# Reading a nanobody interface on an EthD family reductase

The surface this nanobody covers is a helical stretch of the target and a short piece of strand beside it. The helical part mixes leucine and isoleucine with several glutamates and an arginine, while the strand offers valine, glutamine and isoleucine. The target is an EthD family reductase from Exilibacterium tricleocarpae, and the sequence may represent just one domain of it.

Target sequence: MVRITTLYQNTEGAHFDFDYYVDTHLELIRQRMEGAGLVGMEVIKGMSNPDGSPAEHLCIFHIYFTTLEAGLRGIEQHGEEFAADIVNYTNIEPQVQIGAVVHRYTAS

Starting nanobody (VHH): QVQLQESGGGLVQAGGSLRLSCAASGSISRNSIETWYRQAPGKQREWVATMMPHGMRVYASSVEGRFTLSRDNAKNTVYLQMNSLKPEDTAVYYCNLLQGGDDYWGQGTQVTVSS

The two are predicted to dock like this:
């Protein structure tokens, strides 16, 4: 299982519309990527640091795939459509990281 | 419809460098994804590096800082510059192109790193 992470840095003048992102953008991703080995998605809203300073990222998005190859195929097919929608929820240029999930524990 | 040809493999001493090339027989789309994999004898195929759409480059942790992807659009070619090579980098390296919903593979090029 692999995870692709998208990071939206909290820079001066940054804005992020979580309602649009969750209700529209993520639904678009889910619909297009469902056939690409999609395992799950999660959206993390940045919280203030313990010292009161702002979070480094306004939003962190994780998307999980059974294999890297399946996820990359979906991104090649639909990624331009996803990129075109960014302007509707943020002015932040996203950063991307790919990782292997080497351990996962979920408490019931 | 698109054919890929890897080249640039060979025998090199540890600490040396090689540049692999993956030449496409046709145009490479700006939305395409190019990936290098490698496979050592008796091991599973390992992801090495990916060129994402818009030129973002992502590397496996085992090669980060030593390997660099680049693209020459005029030549329809993607390169993998491999520096500070180690014996554990010995493998057949395969180039993959995802374009227009299709999956294209090269035949592979052997890289052998001697100690």
């Amino acid at each position: 299982m692999v995870r692709i992470t998208t990071l939206y840095q909290n820079t001066e003048g940054a804005h992020f519309d979580f309602d649009y992102y969750v209700d529209t953008h993520l639904e678009l991703i889910r619909q297009r990527m469902e056939g690409a080995g999609l395992v799950g998605m999660e959206v993390i809203k940045g919280m203030s640091n313990p010292d009161g300073s702002p979070a480094e990222h306004l939003c962190i998005f994780h998307i999980y795939f059974t294999t890297l190859e399946a996820g990359l195929r979906g991104i090649e097919q639909h990624g331009e459509e996803f990129a075109a929608d960014i302007v509707n929820y943020t002015n932040i240029e996203p950063q991307v990281q790919i990782g292997a999930v080497v351990h996962r524990y979920t408490a019931s | 419809q698109v054919q890929l040809q890897e080249s640039g493999g060979g025998l090199v001493q540890a600490g040396g460098s090689l540049r692999l090339s993956c030449a496409a027989s046709g145009s490479i789309s700006r939305n395409s994804i190019e990936t290098w994999y490698r496979q050592a004898p008796g091991k599973q195929r390992e992801w090495v590096a990916t060129m994402m759409p818009h030129g973002m480059r992502v590397y496996a942790s085992s090669v980060e800082g030593r390997f660099t992807l680049s693209r020459d659009n005029a030549k329809n070619t993607v390169y993998l510059q491999m520096n500070s090579l180690k014996p554990e980098d010995t493998a057949v390296y395969y180039c993959n192109l995802l374009q227009g919903g299709d999956d294209y593979w090269g035949q592979g090029t052997q890289v052998t790193v001697s100690s």

The structures and binding effects here are all model predictions, so experiments could tell a different story. Numbering runs sequentially along each chain and follows no antibody scheme. Target residues are always labelled as such, and all others belong to the binder. Each step applies its substitutions to the best design so far and is compared with it.

## The helical face and the neighbouring strand

Step 1 combines I33T, T50I and D103S. Ile33 in CDR1 rests against target Leu72, Ile75 and Glu76, Thr50 in CDR2 meets target Leu72, and Asp103 in CDR3 forms a salt bridge with target Arg73. The variant ranks far worse and has no reliable placement on the target. Threonine may cover the hydrophobic patch less well than Ile33, but the three effects cannot be separated.

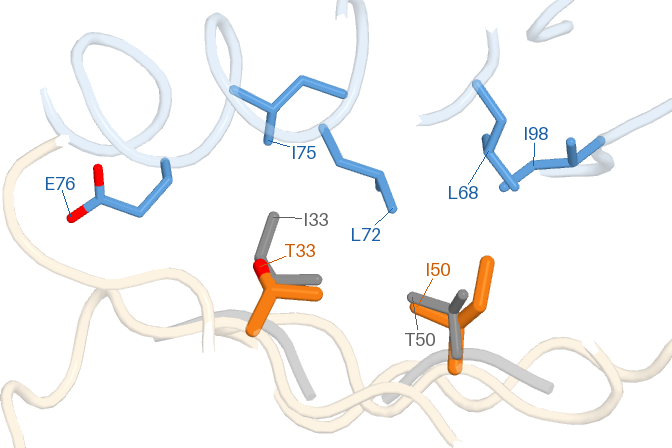
I33T and T50I near target Leu68, Leu72, Ile75, Glu76 and Ile98, with old side chains gray, new ones orange and target residues blue. The close-ups each come from a single predicted structure, whose polar contacts are dashed; some don't hold up in repeat predictions, and the text doesn't count them.

Step 2 makes M52L and V58A in CDR2, where Met52 lies against target Leu72 and Ile75, and Val58 against target Ile98. The ranking is about the same, and the starting design stays. Leu52 now contacts target Val96, while Ala58 still reaches target Ile98. This edge seems to accept some rearrangement of nonpolar side chains.

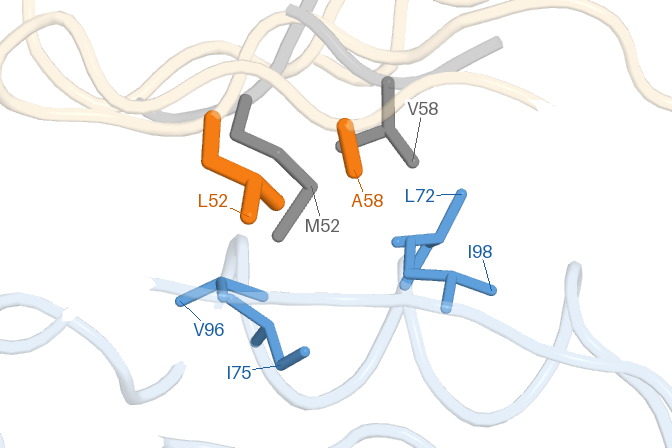
V58A and M52L with target Leu72, Ile75, Val96 and Ile98.

Step 3 tries S32N, T35S and L98G. Ser32 only grazes target Glu76 and Thr35 only grazes target Leu72, whereas Leu98 in CDR3 sits against target Leu72, Arg73 and Glu76. The modelled interaction gets much weaker, and the binding geometry becomes uncertain. Removing the leucine side chain could leave a central cavity, although the other substitutions may contribute.

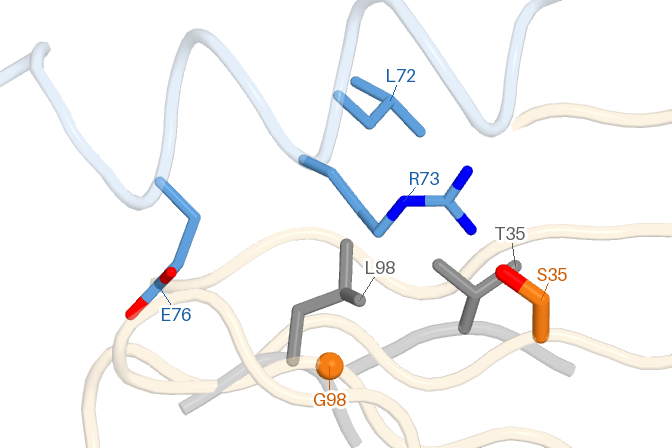
L98G and T35S with target Leu72, Arg73 and Glu76.

In step 4, S32A, V58I and D103M alter the light touch on target Glu76, the contact with target Ile98 and the salt bridge to target Arg73, respectively. The ranking is essentially unchanged, so none is kept. Ala32 still brushes target Glu76, Ile58 extends across target Val96, Gln97 and Ile98, and Met103 lies against target Glu69 and Arg73. Thr50 loses target Leu72, so gains and losses may cancel.

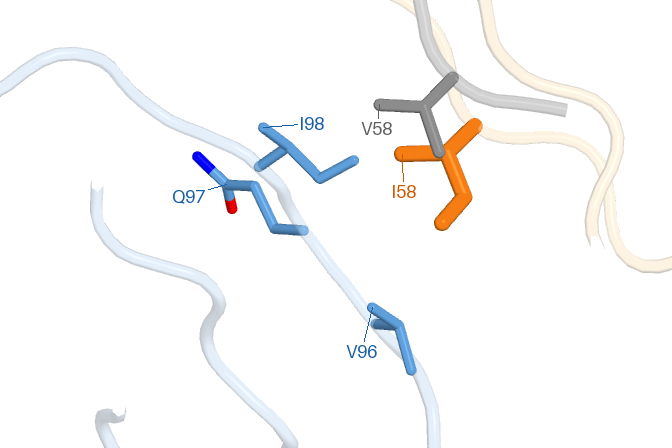
V58I beside target Val96, Gln97 and Ile98.

Step 5 introduces two aromatics, L98F and D103Y, replacing the leucine over target Leu72, Arg73 and Glu76 and the aspartate paired with target Arg73. This design ranks far worse. No dependable complex emerges, perhaps because the rings crowd CDR3 against the helix.

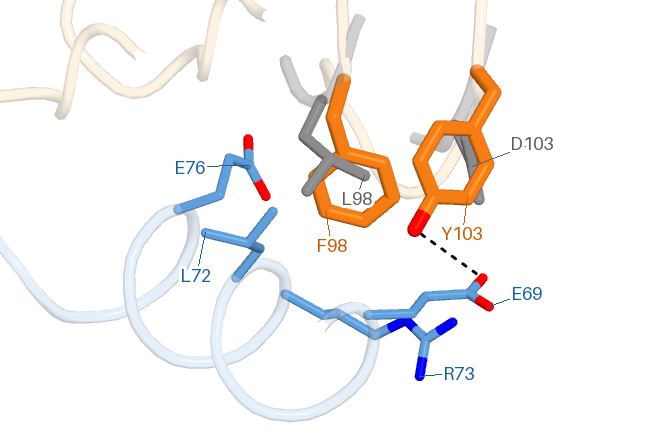
L98F and D103Y with target Glu69, Leu72, Arg73 and Glu76.

Step 6 pairs T50F with L98V, changing two residues that both touch target Leu72. The predicted interaction weakens sharply, leaving no trustworthy arrangement to inspect. Phenylalanine adds considerable bulk and valine shortens the reach toward the helix, and either could spoil the fit.

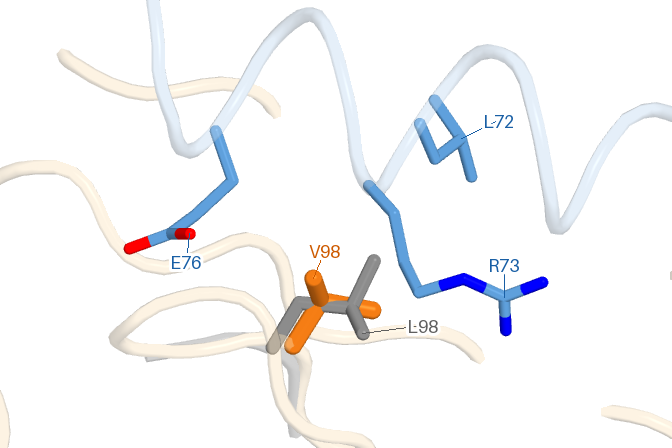
L98V facing target Leu72, Arg73 and Glu76.

Step 7 makes V58G alone, removing the side chain that meets target Ile98. It ranks worse. Gly58 only skims target Val96 and Ile98, and Met52 loses target Ile75. Since alanine and isoleucine both appear in variants that hold their rank, the likely need here is at least a small nonpolar side chain. Glycine may also loosen the backbone.

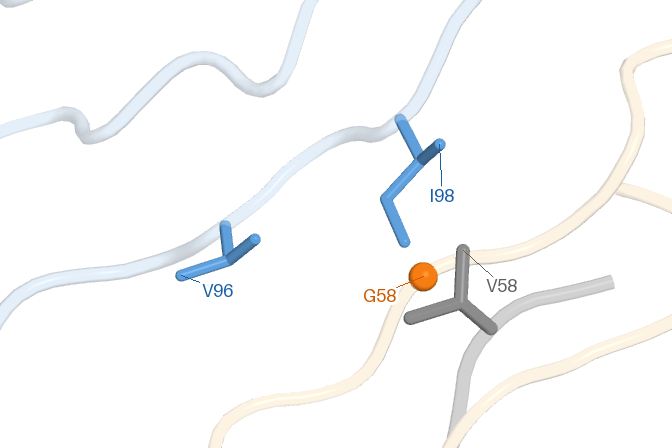
V58G next to target Val96 and Ile98.

Step 8 brings T35F, M52W and M56I. Thr35 lightly touches target Leu72, Met52 covers target Leu72 and Ile75, and Met56 contacts target Val96. The result ranks far worse, and the model cannot place the binder with confidence. Two added rings near target Leu72 may be more than the space allows, though an effect of Ile56 cannot be excluded.

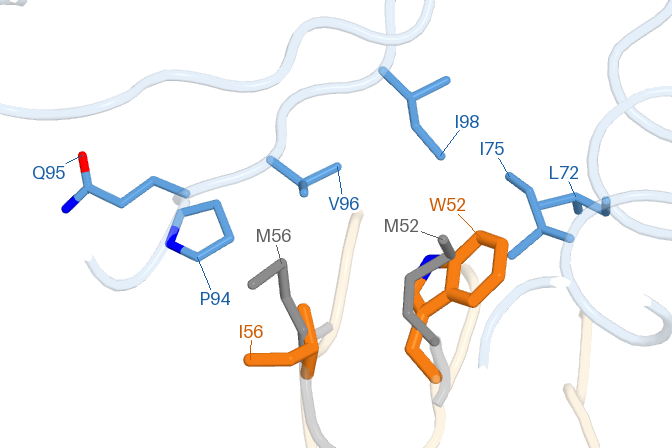
M52W and M56I, laid onto the earlier design's pose, with target Leu72, Ile75, Pro94, Gln95, Val96 and Ile98.

## CDR3 and the charged side chains of the helix

Step 9 combines T35R, at the fringe of target Leu72, with G101S, whose original glycine hydrogen-bonds to target Glu76 through its backbone. The modelled interaction becomes far weaker, with no settled binding mode. Arginine could bring a long, charged chain into a nonpolar area, or serine could disturb a loop shape that glycine permits.

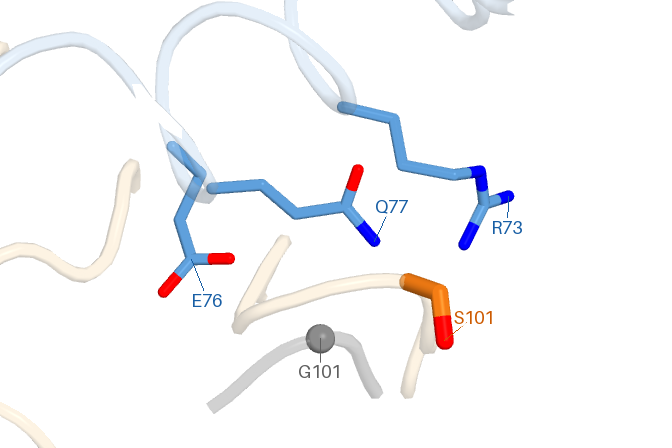
G101S, laid onto the earlier design's pose, near target Arg73, Glu76 and Gln77.

In step 10, L98H and G101L replace the leucine against target Leu72, Arg73 and Glu76 and the glycine bonded to target Glu76. The design ranks far worse and its placement is unreliable. A polar ring may suit the leucine's site poorly, and the close backbone approach at 101 may leave little room for a side chain.

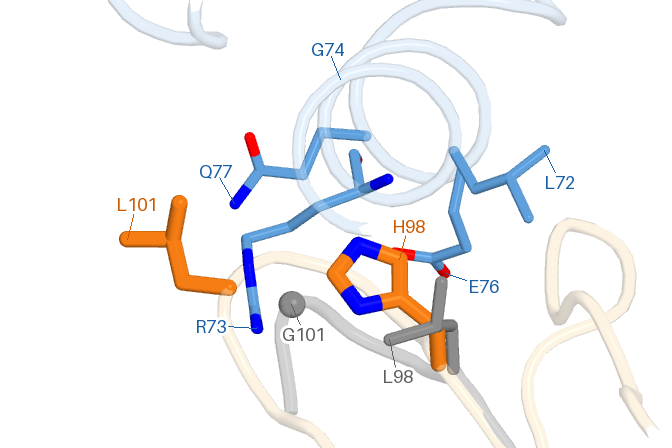
L98H and G101L, laid onto the earlier design's pose, with target Leu72, Arg73, Gly74, Glu76 and Gln77.

Step 11 makes N31K and L98I. Asn31 touches and hydrogen-bonds to target Glu80, while Leu98 contacts target Leu72, Arg73 and Glu76. The modelled interaction gets stronger, and this becomes the best design so far. Ile98 keeps the leucine's partners, Lys31 only brushes target Glu76 and Glu80, and framework Tyr37 gains a hydrogen bond to target Glu69. Positive charge near the glutamates could help, as could a differently branched side chain of the same size at 98, but neither is tested alone.

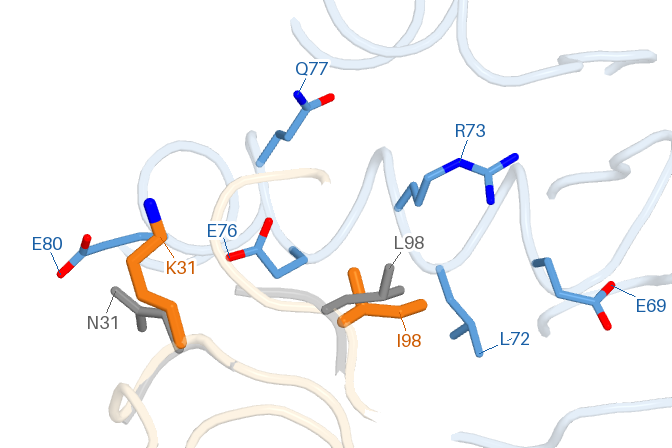
L98I and N31K with target Glu69, Leu72, Arg73, Glu76, Gln77 and Glu80.

Step 12 tries I33M, I98Q and G101T. The two isoleucines share target Leu72 and Glu76, with Ile33 also reaching target Ile75 and Ile98 reaching target Arg73, while the Gly101 backbone bonds to target Glu76. This ranks far worse and yields no credible complex. Replacing both compact hydrophobes with flexible chains while restricting the loop plausibly disrupts the centre of the interface.

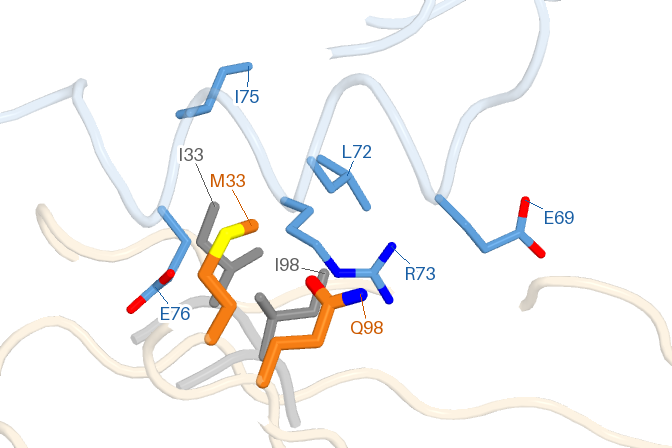
I33M and I98Q with target Glu69, Leu72, Arg73, Ile75 and Glu76.

Step 13 tests D103S by itself, replacing the aspartate that pairs with target Arg73. It ranks better and is carried forward. Ser103 touches and hydrogen-bonds to target Glu69. Tyr37 gains contact with target Leu68 but loses its hydrogen bond to target Glu69, and framework Arg45 loses its salt bridge to that glutamate.

A plausible reading is that aspartate pays for sitting near target Glu69, whereas serine can donate a hydrogen bond to it. The drop in step 1 therefore probably comes from the accompanying substitutions, although the background there is different.

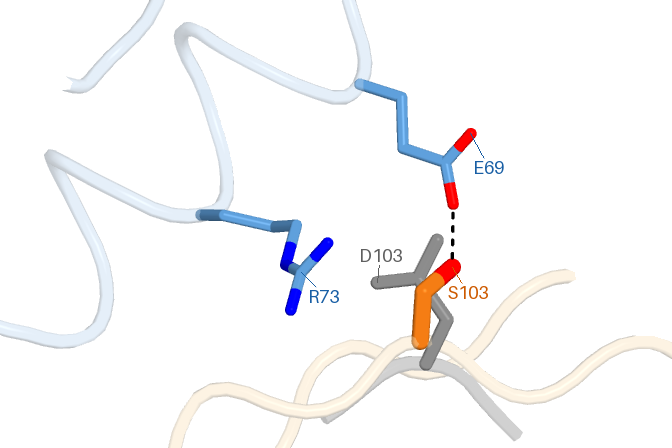
D103S with target Glu69 and Arg73.

## The CDR2 turn and the residues over the helix

Step 14 changes CDR2 with H54P, G55T and R57I. His54 just grazes target Glu80, and neither Gly55 nor Arg57 has a consistent target contact. The predicted interaction gets stronger, so all three join the best design so far. None of the new residues touches the target steadily, and Met52 loses target Leu72 and Ile75. The contacts do not explain the gain, and a change in loop shape or stiffness is only a guess.

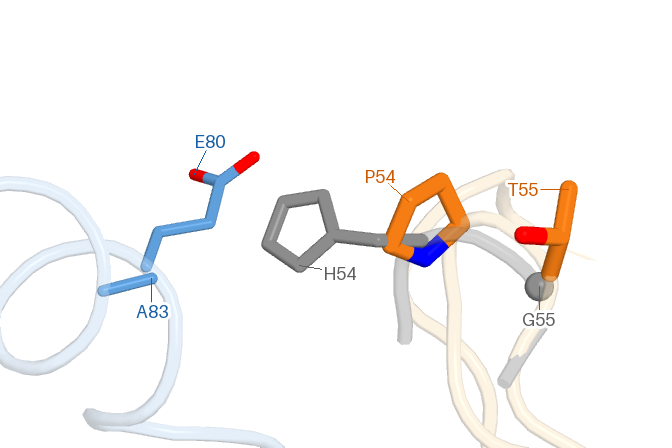
H54P and G55T with target Glu80 and Ala83.

Step 15 makes only I98Y, at the isoleucine lying against target Leu72, Arg73 and Glu76. The variant ranks far worse. Tyr98 keeps those partners and adds target Glu69, but Ser103 loses its contact and hydrogen bond with target Glu69, and Gly101 loses a backbone hydrogen bond it has by now formed to target Arg73. The ring seems to displace its neighbours, so a wider reach for one residue can cost the loop as a whole.

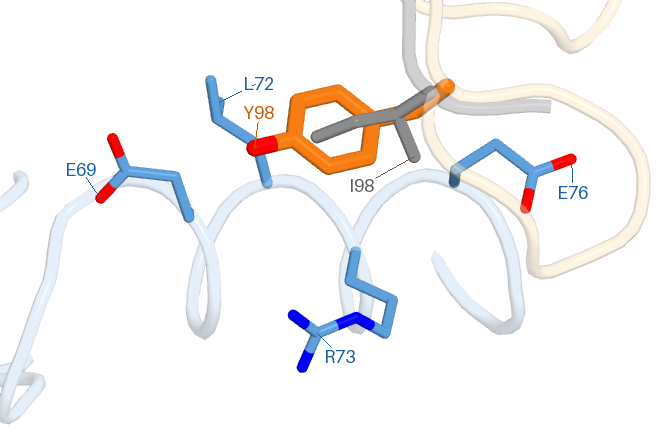
I98Y against target Glu69, Leu72, Arg73 and Glu76.

Step 16 combines I33R, N96V and D102F. Ile33 covers target Leu72, Ile75 and Glu76, while Asn96 and Asp102 make glancing contact with target Glu69 and Arg73, respectively. The modelled interaction is much weaker, and the orientation is left in doubt. Putting a charge on the hydrophobic patch is one suspect, but the two CDR3 changes could matter too.

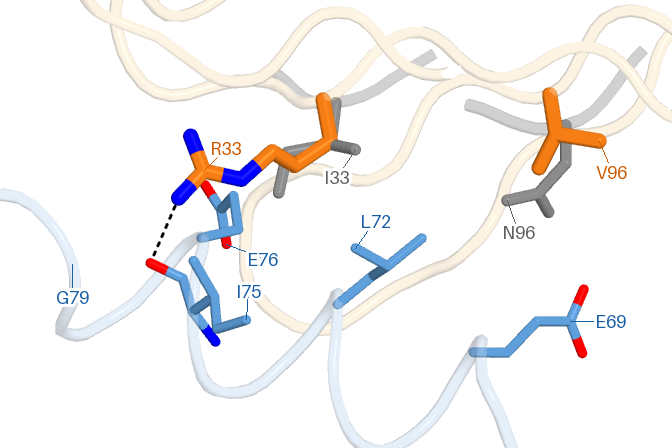
I33R and N96V with target Glu69, Leu72, Ile75, Glu76 and Gly79.

Step 17 pairs R30K with T35F. Arg30 forms a salt bridge with target Glu80, and Thr35 sits just within reach of target Leu72. The pair ranks far worse. Lys30 holds no lasting contact, Phe35 presses against target Glu69 and Leu72, and framework Trp105 loses a hydrogen bond to target Glu69. Lysine keeps the charge but may lack arginine's reach and bonding geometry, while the ring may intrude on the polar contacts around target Glu69.

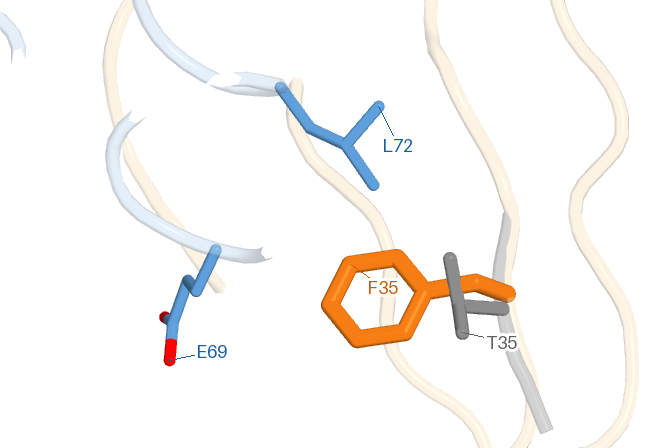
T35F beside target Glu69 and Leu72.

Step 18 makes T50A and N96P, where Thr50 contacts target Leu72 and Asn96 skims target Glu69. It ranks worse and is not kept. Neither new residue stays in touch with the target. Ser103 trades target Glu69 for a hydrogen bond to target Arg73, and Trp105 loses its hydrogen bond to target Glu69, which Tyr37 now touches and bonds to. Alanine may be too short, or proline may reshape the base of CDR3.

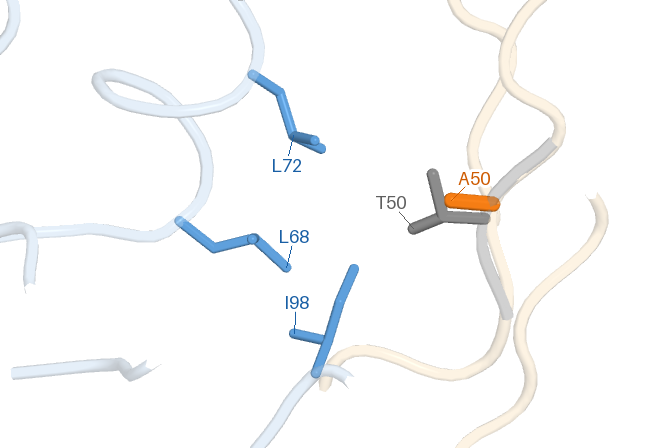
T50A with target Leu68, Leu72 and Ile98.

## The assembled interface

The best design overall comes from step 14 and carries N31K, H54P, G55T, R57I, L98I and D103S. It ranks far better than the start, and its interface is predicted with confidence.

Final nanobody: QVQLQESGGGLVQAGGSLRLSCAASGSISRKSIETWYRQAPGKQREWVATMMPPTMIVYASSVEGRFTLSRDNAKNTVYLQMNSLKPEDTAVYYCNLIQGGDSYWGQGTQVTVSS

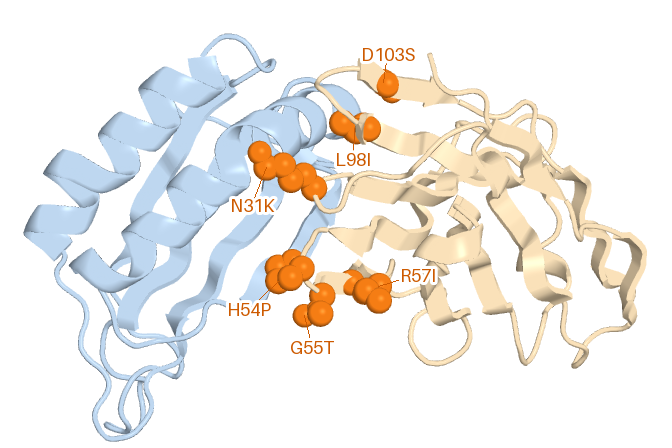
The whole final complex, with the target pale blue, the binder pale orange and side chains that differ from the start as orange spheres.

The predictions favor a compact aliphatic centre, with binder Ile33 and Ile98 over target Leu72 and its neighbours, and the modest Thr50 alongside. Binder Trp47 covers target Leu68 and Ile98, while Met56 and Val58 meet target Val96 and Ile98, respectively. Position 58 appears flexible about size as long as it has a nonpolar side chain.

Around that centre, they favor positive charge toward target Glu80, which forms salt bridges with both Arg30 and Lys31 in the final model. Gly100 and Gly101 supply backbone hydrogen bonds to target Glu76, and Gly101 also bonds to target Arg73. Target Glu69 takes neutral hydrogen-bond donors, Ser103 and Trp105, with serine preferred to aspartate at 103. The CDR2 set of Pro54, Thr55 and Ile57 is favored too, for no clear reason.

The clearest things to avoid, by these predictions, are tyrosine at binder position 98 and glycine at 58, each tested alone. Replacing Ile33 or Gly101, adding bulk at 35 or 50, and putting a smaller, polar or other aromatic residue at 98 also look risky, though that evidence comes only from combined substitutions.